Student: The target is 15,16-dihydrobiliverdin:ferredoxin oxidoreductase from Schekmanbacteria bacterium.

Target sequence: MNIDCTALIEEKLKERNITTEEITGIDADLLEKTVPNPDGGEDYTSYTWLRRSEKFRKICLGKGGNDSIGYGYAGTIFSDEKYDLPIFAYDIREIKGKILIVLDIKPVLRTDEYLAKYVEPLKKLHSEFSDLESKHLKATWTAEFRSGYGIHCMAEKEKEERVKEAFLSYLDLYLDFAEKAEPVPEETRKKIKEFMDYYTAVYKEKDPGAIHTIKLFGKDWAERHLEILF

Starting binder: MDIEELDKAIKIVEELLEKARRDELTDDDARLLAEIAVKYVPNTKYAVSVASYAEDFDDDAVEFALEMLRKVKRKL

Backbone model:
Amino acid sequence: MNIDCTALIEEKLKERNITTEEITGIDADLLEKTVPNPDGGEDYTSYTWLRRSEKFRKICLGKGGNDSIGYGYAGTIFSDEKYDLPIFAYDIREIKGKILIVLDIKPVLRTDEYLAKYVEPLKKLHSEFSDLESKHLKATWTAEFRSGYGIHCMAEKEKEERVKEAFLSYLDLYLDFAEKAEPVPEETRKKIKEFMDYYTAVYKEKDPGAIHTIKLFGKDWAERHLEILF
Amino acid sequence: MDIEELDKAIKIVEELLEKARRDELTDDDARLLAEIAVKYVPNTKYAVSVASYAEDFDDDAVEFALEMLRKVKRKL
């Protein structure tokens, strides 16, 4: 797979003159750690690009793998506390000659006003990528967080350029939201914080990615790493 | 690896496939599939992909997991 999500996001942030800074107090082994691959061959490395900016309390961009097996990319961008930005989330990786894409801009409130501002614009964008049409999604623990206009697809390898276009288009829309965002009232910030606490608790409990992380890096590292993802 | 435990896991995934085909797969079923995949599928990339697959897709994910488990058994 020739899609470097971390590099693409970093480039886009620079193009938009979004200044980022390192989040301090993070153990270095949580930002980069290499372990023997249990299946043999080249070692497996986890990379975590972890920054903050005026509009984003956390930009957390994960990359895992090696040159032999390729890299998977998974990341999340969270709004600063003063704003009401949605959650930008993706998981993009090559599997058995196909490309898995999970890409969404997840609402943190569901009032009519909020949905009109942050979800309604996704409808048009989603329709432009109907060739990456999601298969039947199960009613799983993720369903309550979905915008309804994300991309959830196991794409053929020939669609790689379309997958990259979709990723960049959703990222551009998200960054447009951030550029226009203004601070919201304290009452609204409290509601968003309650949602974010719930969101974080559900993901820490139910995301099966933790099972894989424990297998590769051990329970202690996986628990510490999970804490920096949110 | 205990072949009897692997046979039990394969039977569980076969049952999950029937549930998926009836659109009856639950959150607990998807988690169980992910746990089985991580435990028995030695290729870390495939195990992660099966776990992610089970959460976002239907019987294709369960069929993929079953194929991988049967491949592991054939090597024993």
């Amino acid at each position: 797979m020739n899609i470097d999500c971390t590099a693409l996001i970093e480039e886009k942030l620079k193009e938009r003159n979004i200044t980022t800074e390192e989040i301090t107090g993070i153990d270095a082994d949580l930002l980069e750690k290499t372990v023997p691959n249990p299946d043999g061959g080249e070692d497996y490395t986890s990379y975590t690009w972890l920054r903050r900016s005026e509009k984003f309390r956390k930009i957390c961009l994960g990359k895992g793998g090696n040159d032999s097996i390729g890299y998977g990319y998974a990341g999340t961008i969270f709004s600063d506390e003063k704003y009401d930005l949605p959650i930008f989330a993706y998981d993009i990786r090559e599997i058995k000659g196909k490309i898995l894409i999970v890409l969404d801009i997840k609402p943190v409130l569901r009032t009519d006003e909020y949905l009109a501002k942050y979800v309604e614009p996704l409808k048009k964008l989603h329709s432009e990528f109907s060739d990456l049409e999601s298969k039947h999604l199960k009613a799983t623990w993720t369903a309550e967080f979905r915008s309804g206009y994300g991309i959830h697809c196991m794409a053929e390898k020939e669609k790689e350029e379309r997958v990259k276009e979709a990723f960049l288009s959703y990222l551009d829309l998200y960054l447009d939201f951030a550029e226009k965002a203004e601070p919201v009232p304290e009452e609204t910030r409290k509601k968003i914080k309650e949602f974010m606490d719930y969101y974080t608790a559900v993901y820490k409990e139910k995301d099966p990615g933790a099972i894989h992380t424990i297998k590769l890096f051990g329970k202690d590292w996986a628990e510490r790493h999970l804490e920096i993802l949110f | 690896m205990d072949i009897e435990e692997l046979d039990k896991a394969i039977k569980i995934v076969e049952e999950l496939l029937e549930k998926a085909r009836r659109d009856e797969l639950t959150d607990d079923d998807a988690r169980l599939l992910a746990e089985i995949a991580v435990k028995y599928v030695p290729n870390t990339k495939y195990a992660v992909s099966v776990a992610s697959y089970a959460e976002d897709f239907d019987d294709d994910a369960v069929e993929f997991a079953l194929e991988m488990l049967r491949k592991v058994k054939r090597k024993l």

Tutor: Every structure and outcome here reflects a computer model's prediction, not a laboratory measurement.

Student: The first design puts lysine in place of binder Arg31, which hydrogen-bonds to target Glu205's backbone, and glutamine in place of Thr44, which contacts target Asp39, His212 and Leu216. Stronger or weaker?

Tutor: Neither; predicted binding is about level. Gln44 hydrogen-bonds to target His212 while Lys31 finds no lasting partner, so gain and loss may cancel. The starting binder remains our template, the best design so far.

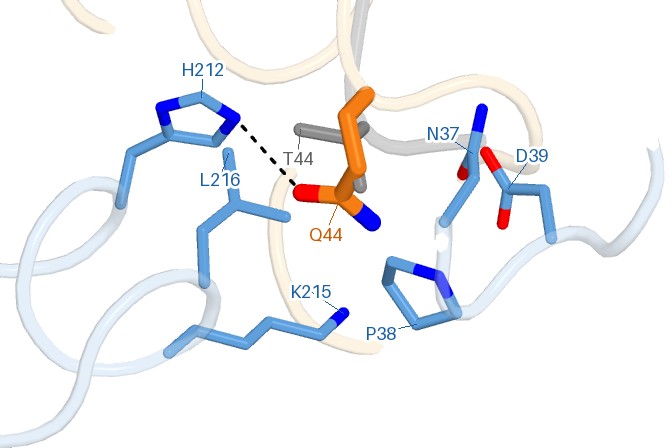
Glutamine in place of Thr44 near target Asp39 and His212, with old side chains gray, new ones orange and target residues blue. These views use one predicted model apiece and draw its polar contacts as dashes; the text goes by what most predictions agree on, which may be fewer bonds.

Student: Binder Glu55, in helix 3, contacts target Thr140, Trp141 and Pro208. Would arginine there impair recognition?

Tutor: No, predicted recognition holds steady. Arg55 forms salt bridges with target Asp91 and Asp207 but gives up Thr140 and Pro208, perhaps an even trade. The template stays.

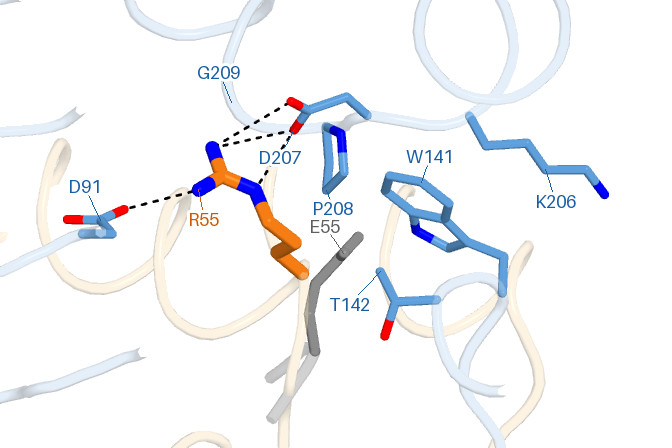
Arginine in place of Glu55, with target Asp91, Trp141 and Asp207.

Student: Is lysine in place of Glu55 worth keeping alongside methionine in place of Tyr53, which rests against target Met154?

Tutor: Yes, predicted binding improves, and both enter the template. Lys55 pairs with target Asp207 while retaining Thr140, Trp141 and Pro208, and flexible Met53 reaches target Leu100 as well as Met154. Binder Ser52 also gains hydrogen bonds. Better charge matching and nonpolar fit are both plausible, but neither mutation is isolated.

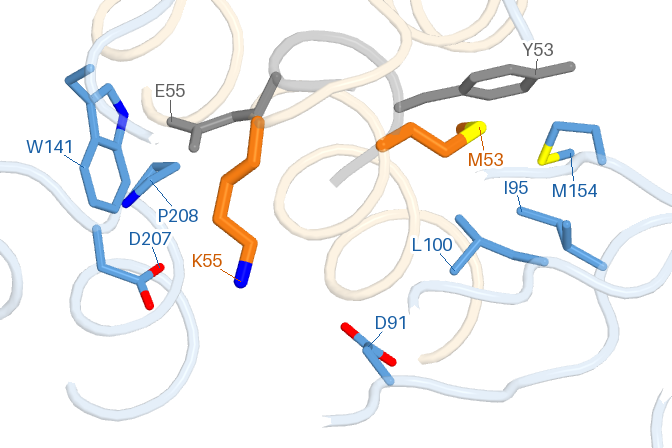
Lysine in place of Glu55 and methionine in place of Tyr53, with target Leu100, Met154 and Asp207.

Student: Next come phenylalanine in place of Ala20, whose backbone bonds to target Lys138, and proline in place of Lys45, which bonds to the backbone of target Ile69 and Glu94. Stronger or weaker?

Tutor: Weaker in the prediction, so both are dropped. Phe20 touches target His136 and Lys138, but those hydrogen bonds vanish and binder Phe57 loses several contacts. Either added bulk or proline's backbone restriction could be responsible.

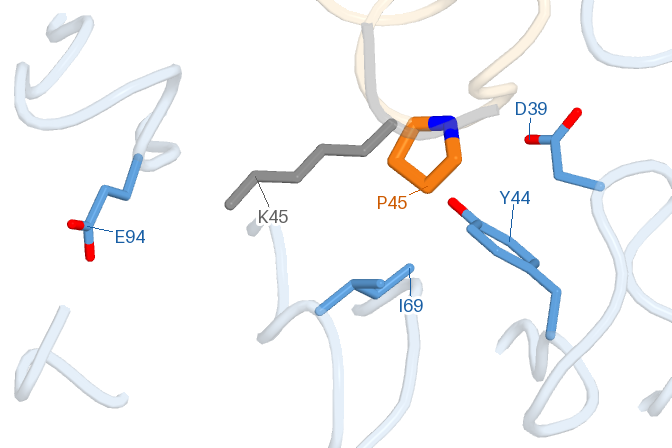
Proline in place of Lys45, with target Ile69 and Glu94.

Student: Binder Ser52 hydrogen-bonds to target Asp91 and Arg93. Would threonine there impair recognition?

Tutor: No, it is predicted to stay much the same. Thr52 exchanges those bonds for close contact with target Asp91 and Leu100, suggesting they are replaceable. The template keeps serine.

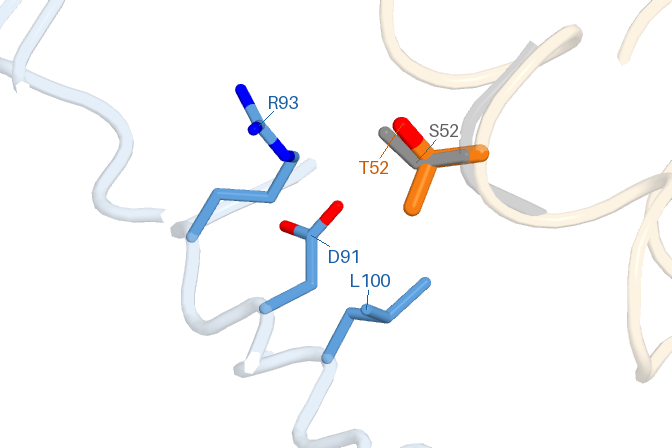
Threonine in place of Ser52, with target Asp91, Arg93 and Leu100.

Student: In the template, helix 2's Arg31 only grazes target Glu205, Lys206 and Ile211. Would methionine there be worth keeping?

Tutor: Yes, modelled binding improves, and Met31 joins the template. It settles against target Pro208 and Ile211. That nonpolar patch probably suits an uncharged chain better than arginine or the earlier lysine.

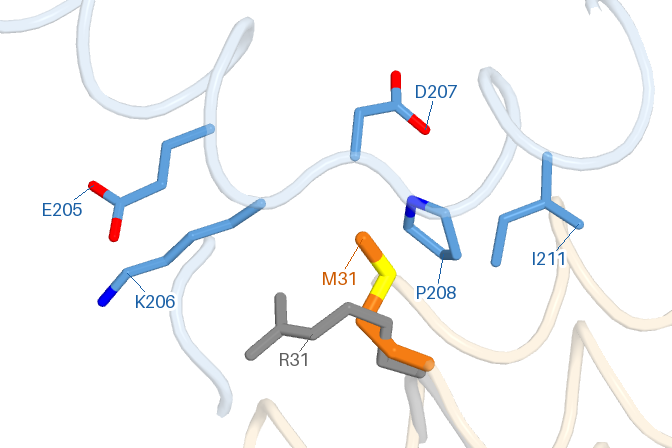
Methionine in place of Arg31, with target Pro208 and Ile211.

Student: Binder Asp56 hydrogen-bonds to target Thr142, pairs with Arg146 and touches His152. Is glutamate there stronger or weaker?

Tutor: About on par, by prediction. Glu56 preserves those interactions and also reaches target Val102, so the site apparently accepts either acid. Aspartate stays.

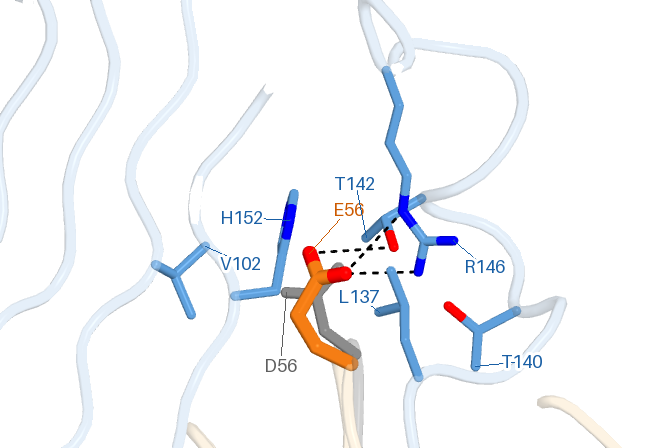
Glutamate in place of Asp56, with target Thr142, Arg146 and His152.

Student: Take tyrosine in place of loop residue Phe57, lying against target Leu100, Val102, His152 and Cys153, plus glutamate in place of Asp58, beside target Lys138. Does recognition suffer?

Tutor: No, the prediction hardly moves, and neither is adopted. Tyr57 hydrogen-bonds to the backbone of target Ile101 and Cys153, while Glu58 shifts to target Thr140. The new bonds may merely repay the cost of taking a hydroxyl out of water.

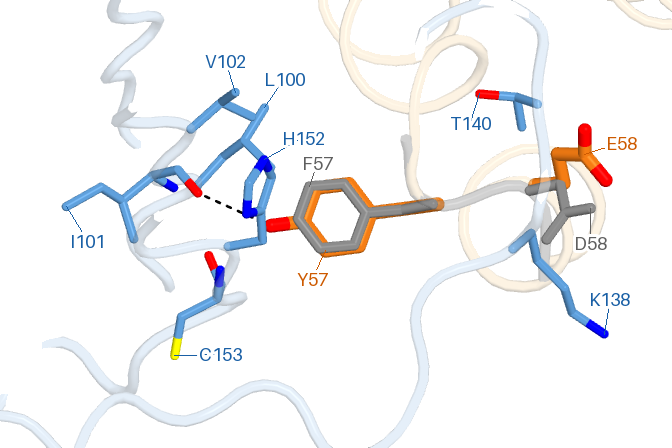
Tyrosine in place of Phe57 and glutamate in place of Asp58, with target Ile101, Thr140 and Cys153.

Student: Binder Val38, in helix 2, meets target Ile211, His212 and Lys215. Would leucine there be worth keeping?

Tutor: No, predicted binding declines, so valine stays. Leu38 has the same partners, which leaves the decline unexplained; the larger side chain may fit less comfortably.

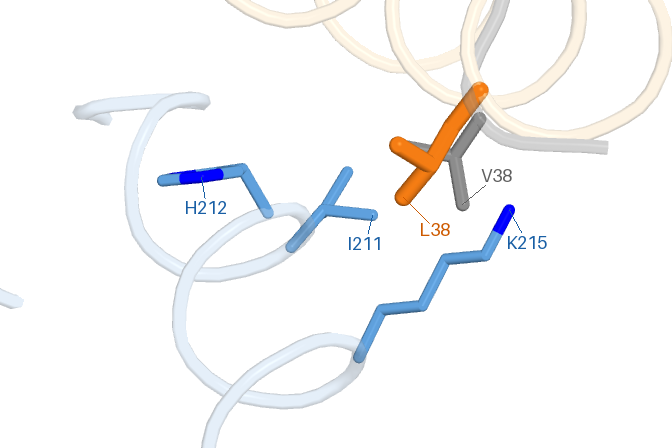
Leucine in place of Val38, with target Ile211, His212 and Lys215.

Student: What about proline in place of Asp58, which starts helix 4 and touches target Lys138? Stronger or weaker?

Tutor: Far stronger in the prediction, and Pro58 enters the template. It lies against target Lys138 and Thr140, while binder Asp56 gains a backbone hydrogen bond with Lys138 and Phe57 reaches target His136. A few other contacts fade. Proline suits a helix's start and may hold the preceding loop in a useful shape, as aspartate and glutamate presumably cannot.

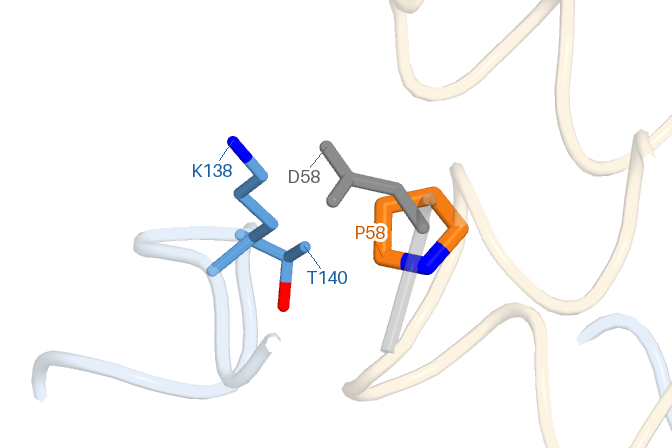
Proline in place of Asp58, with target Lys138 and Thr140.

Student: Binder Phe57 now touches target Leu100, His136, Leu137, His152 and Cys153. Would leucine there impair recognition?

Tutor: No, computed recognition is steady. Leu57 keeps all those partners except Leu100, so an aromatic ring seems optional. The template retains phenylalanine.

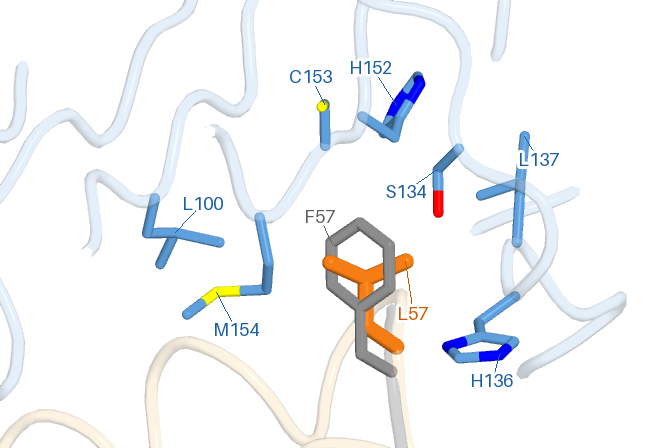
Leucine in place of Phe57, with target His136, Leu137, His152 and Cys153.

Student: Consider serine in place of Lys45, bonded to target Ile69's backbone, and isoleucine in place of Val48, against target His212. Worth keeping?

Tutor: Not especially; predicted binding barely changes, and neither is kept. Ser45 nearly loses contact, while Ile48 adds target Tyr44. The effects may offset each other, or both may be small.

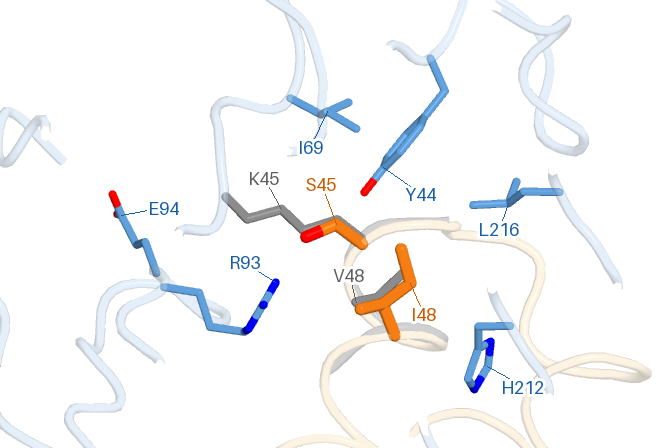
Serine in place of Lys45 and isoleucine in place of Val48, with target Tyr44, Ile69 and His212.

Student: Binder Ser49, in helix 3, sits against target Ile95. Is glutamine there stronger or weaker?

Tutor: Far weaker, as modelled, so serine stays. Gln49 keeps Ile95 and bonds to target Glu94's backbone, but binder Thr44, Lys45 and Tyr46 each lose contacts. The longer side chain probably nudges this end of the helix out of position.

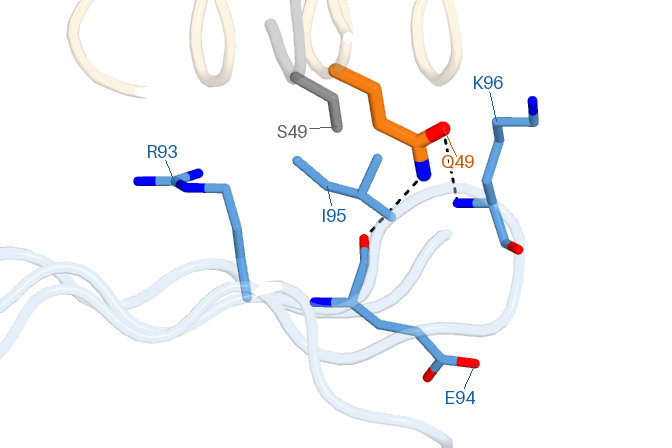
Glutamine in place of Ser49, with target Glu94 and Ile95.

Student: Binder Thr44 hydrogen-bonds to target Asn37 and Asp39, and Lys45 to target Ile69's backbone. Would proline in place of Thr44 with asparagine in place of Lys45 impair recognition?

Tutor: No, the prediction stays level. Pro44 nestles among target Asn37, Tyr44, Ile69 and Leu216, while Asn45 bonds to target Tyr44 and Gly70's backbone. New interactions seem to replace the old ones, and the template stands.

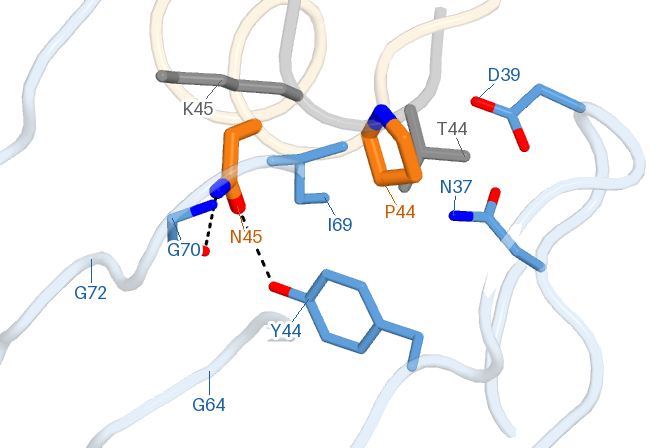
Proline in place of Thr44 and asparagine in place of Lys45, with target Asn37, Tyr44, Ile69 and Gly70.

Student: Binder Glu35, in helix 2, leans on target Ile211. Would tyrosine there be worth keeping?

Tutor: Not particularly; expected binding is little changed. Tyr35 still touches only Ile211, so the ring apparently finds nothing extra. Glutamate stays.

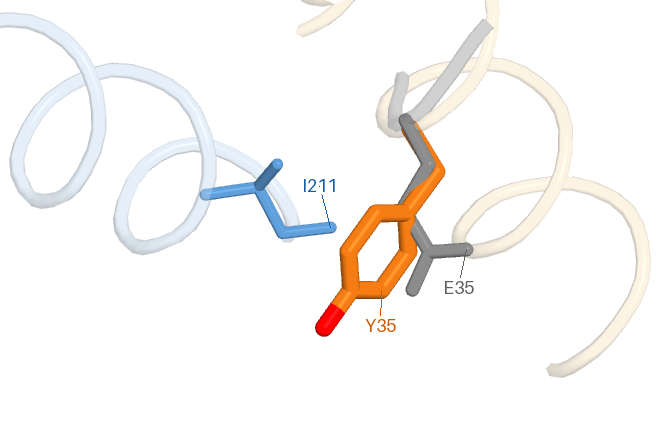
Tyrosine in place of Glu35, with target Ile211.

Student: Binder Glu67, in helix 4, forms a salt bridge with target Lys96. Is methionine there stronger or weaker?

Tutor: Neither, according to the prediction, so glutamate remains. Met67 lies along Lys96, and that contact may be worth about as much as the charge pair.

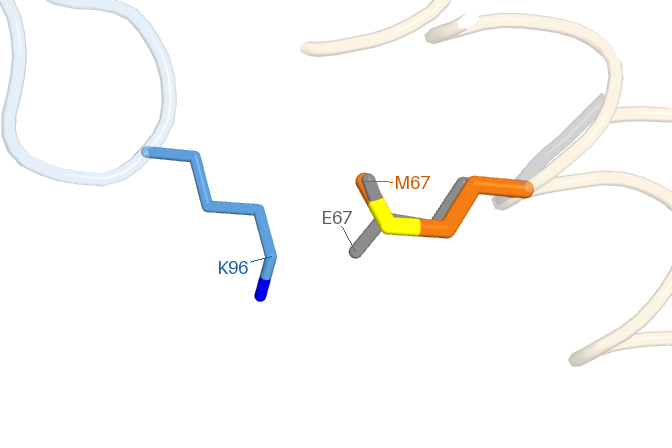
Methionine in place of Glu67, with target Lys96.

Student: Which design is best overall?

Tutor: The template carrying Met31, Met53, Lys55 and Pro58. It is predicted to bind far better than the start, with a confidently modelled interface.

Final binder: MDIEELDKAIKIVEELLEKARRDELTDDDAMLLAEIAVKYVPNTKYAVSVASMAKDFPDDAVEFALEMLRKVKRKL

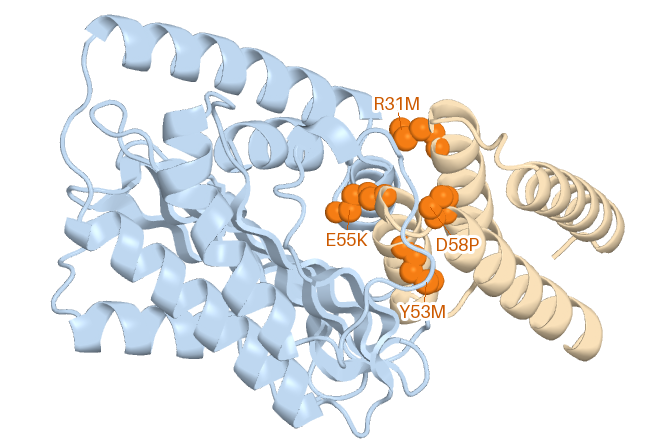
The whole final complex, with the target pale blue, the binder pale orange and the changed side chains as orange spheres.

Student: What does this target want from a binder?

Tutor: The predictions favor nonpolar side chains on helix 2: methionine at 31 against target Pro208 and Ile211, and compact valine at 38. On helix 3, they favor small serine at 49 beside target Ile95, and the combination of Met53, near target Met154, with Lys55, facing target Asp91 and Asp207.

They also support an acid at binder position 56 for target Arg146 and a sizeable, mostly nonpolar residue at 57 by target His152. Proline at 58, against target Lys138 and Thr140, gives the largest predicted gain.

Binder positions 35, 44, 48, 52 and 67 appear tolerant of the changes tried. The predictions argue against glutamine at 49, leucine at 38, and Phe20 combined with Pro45. An added hydrogen bond is no guarantee of improvement, especially when neighboring contacts are lost.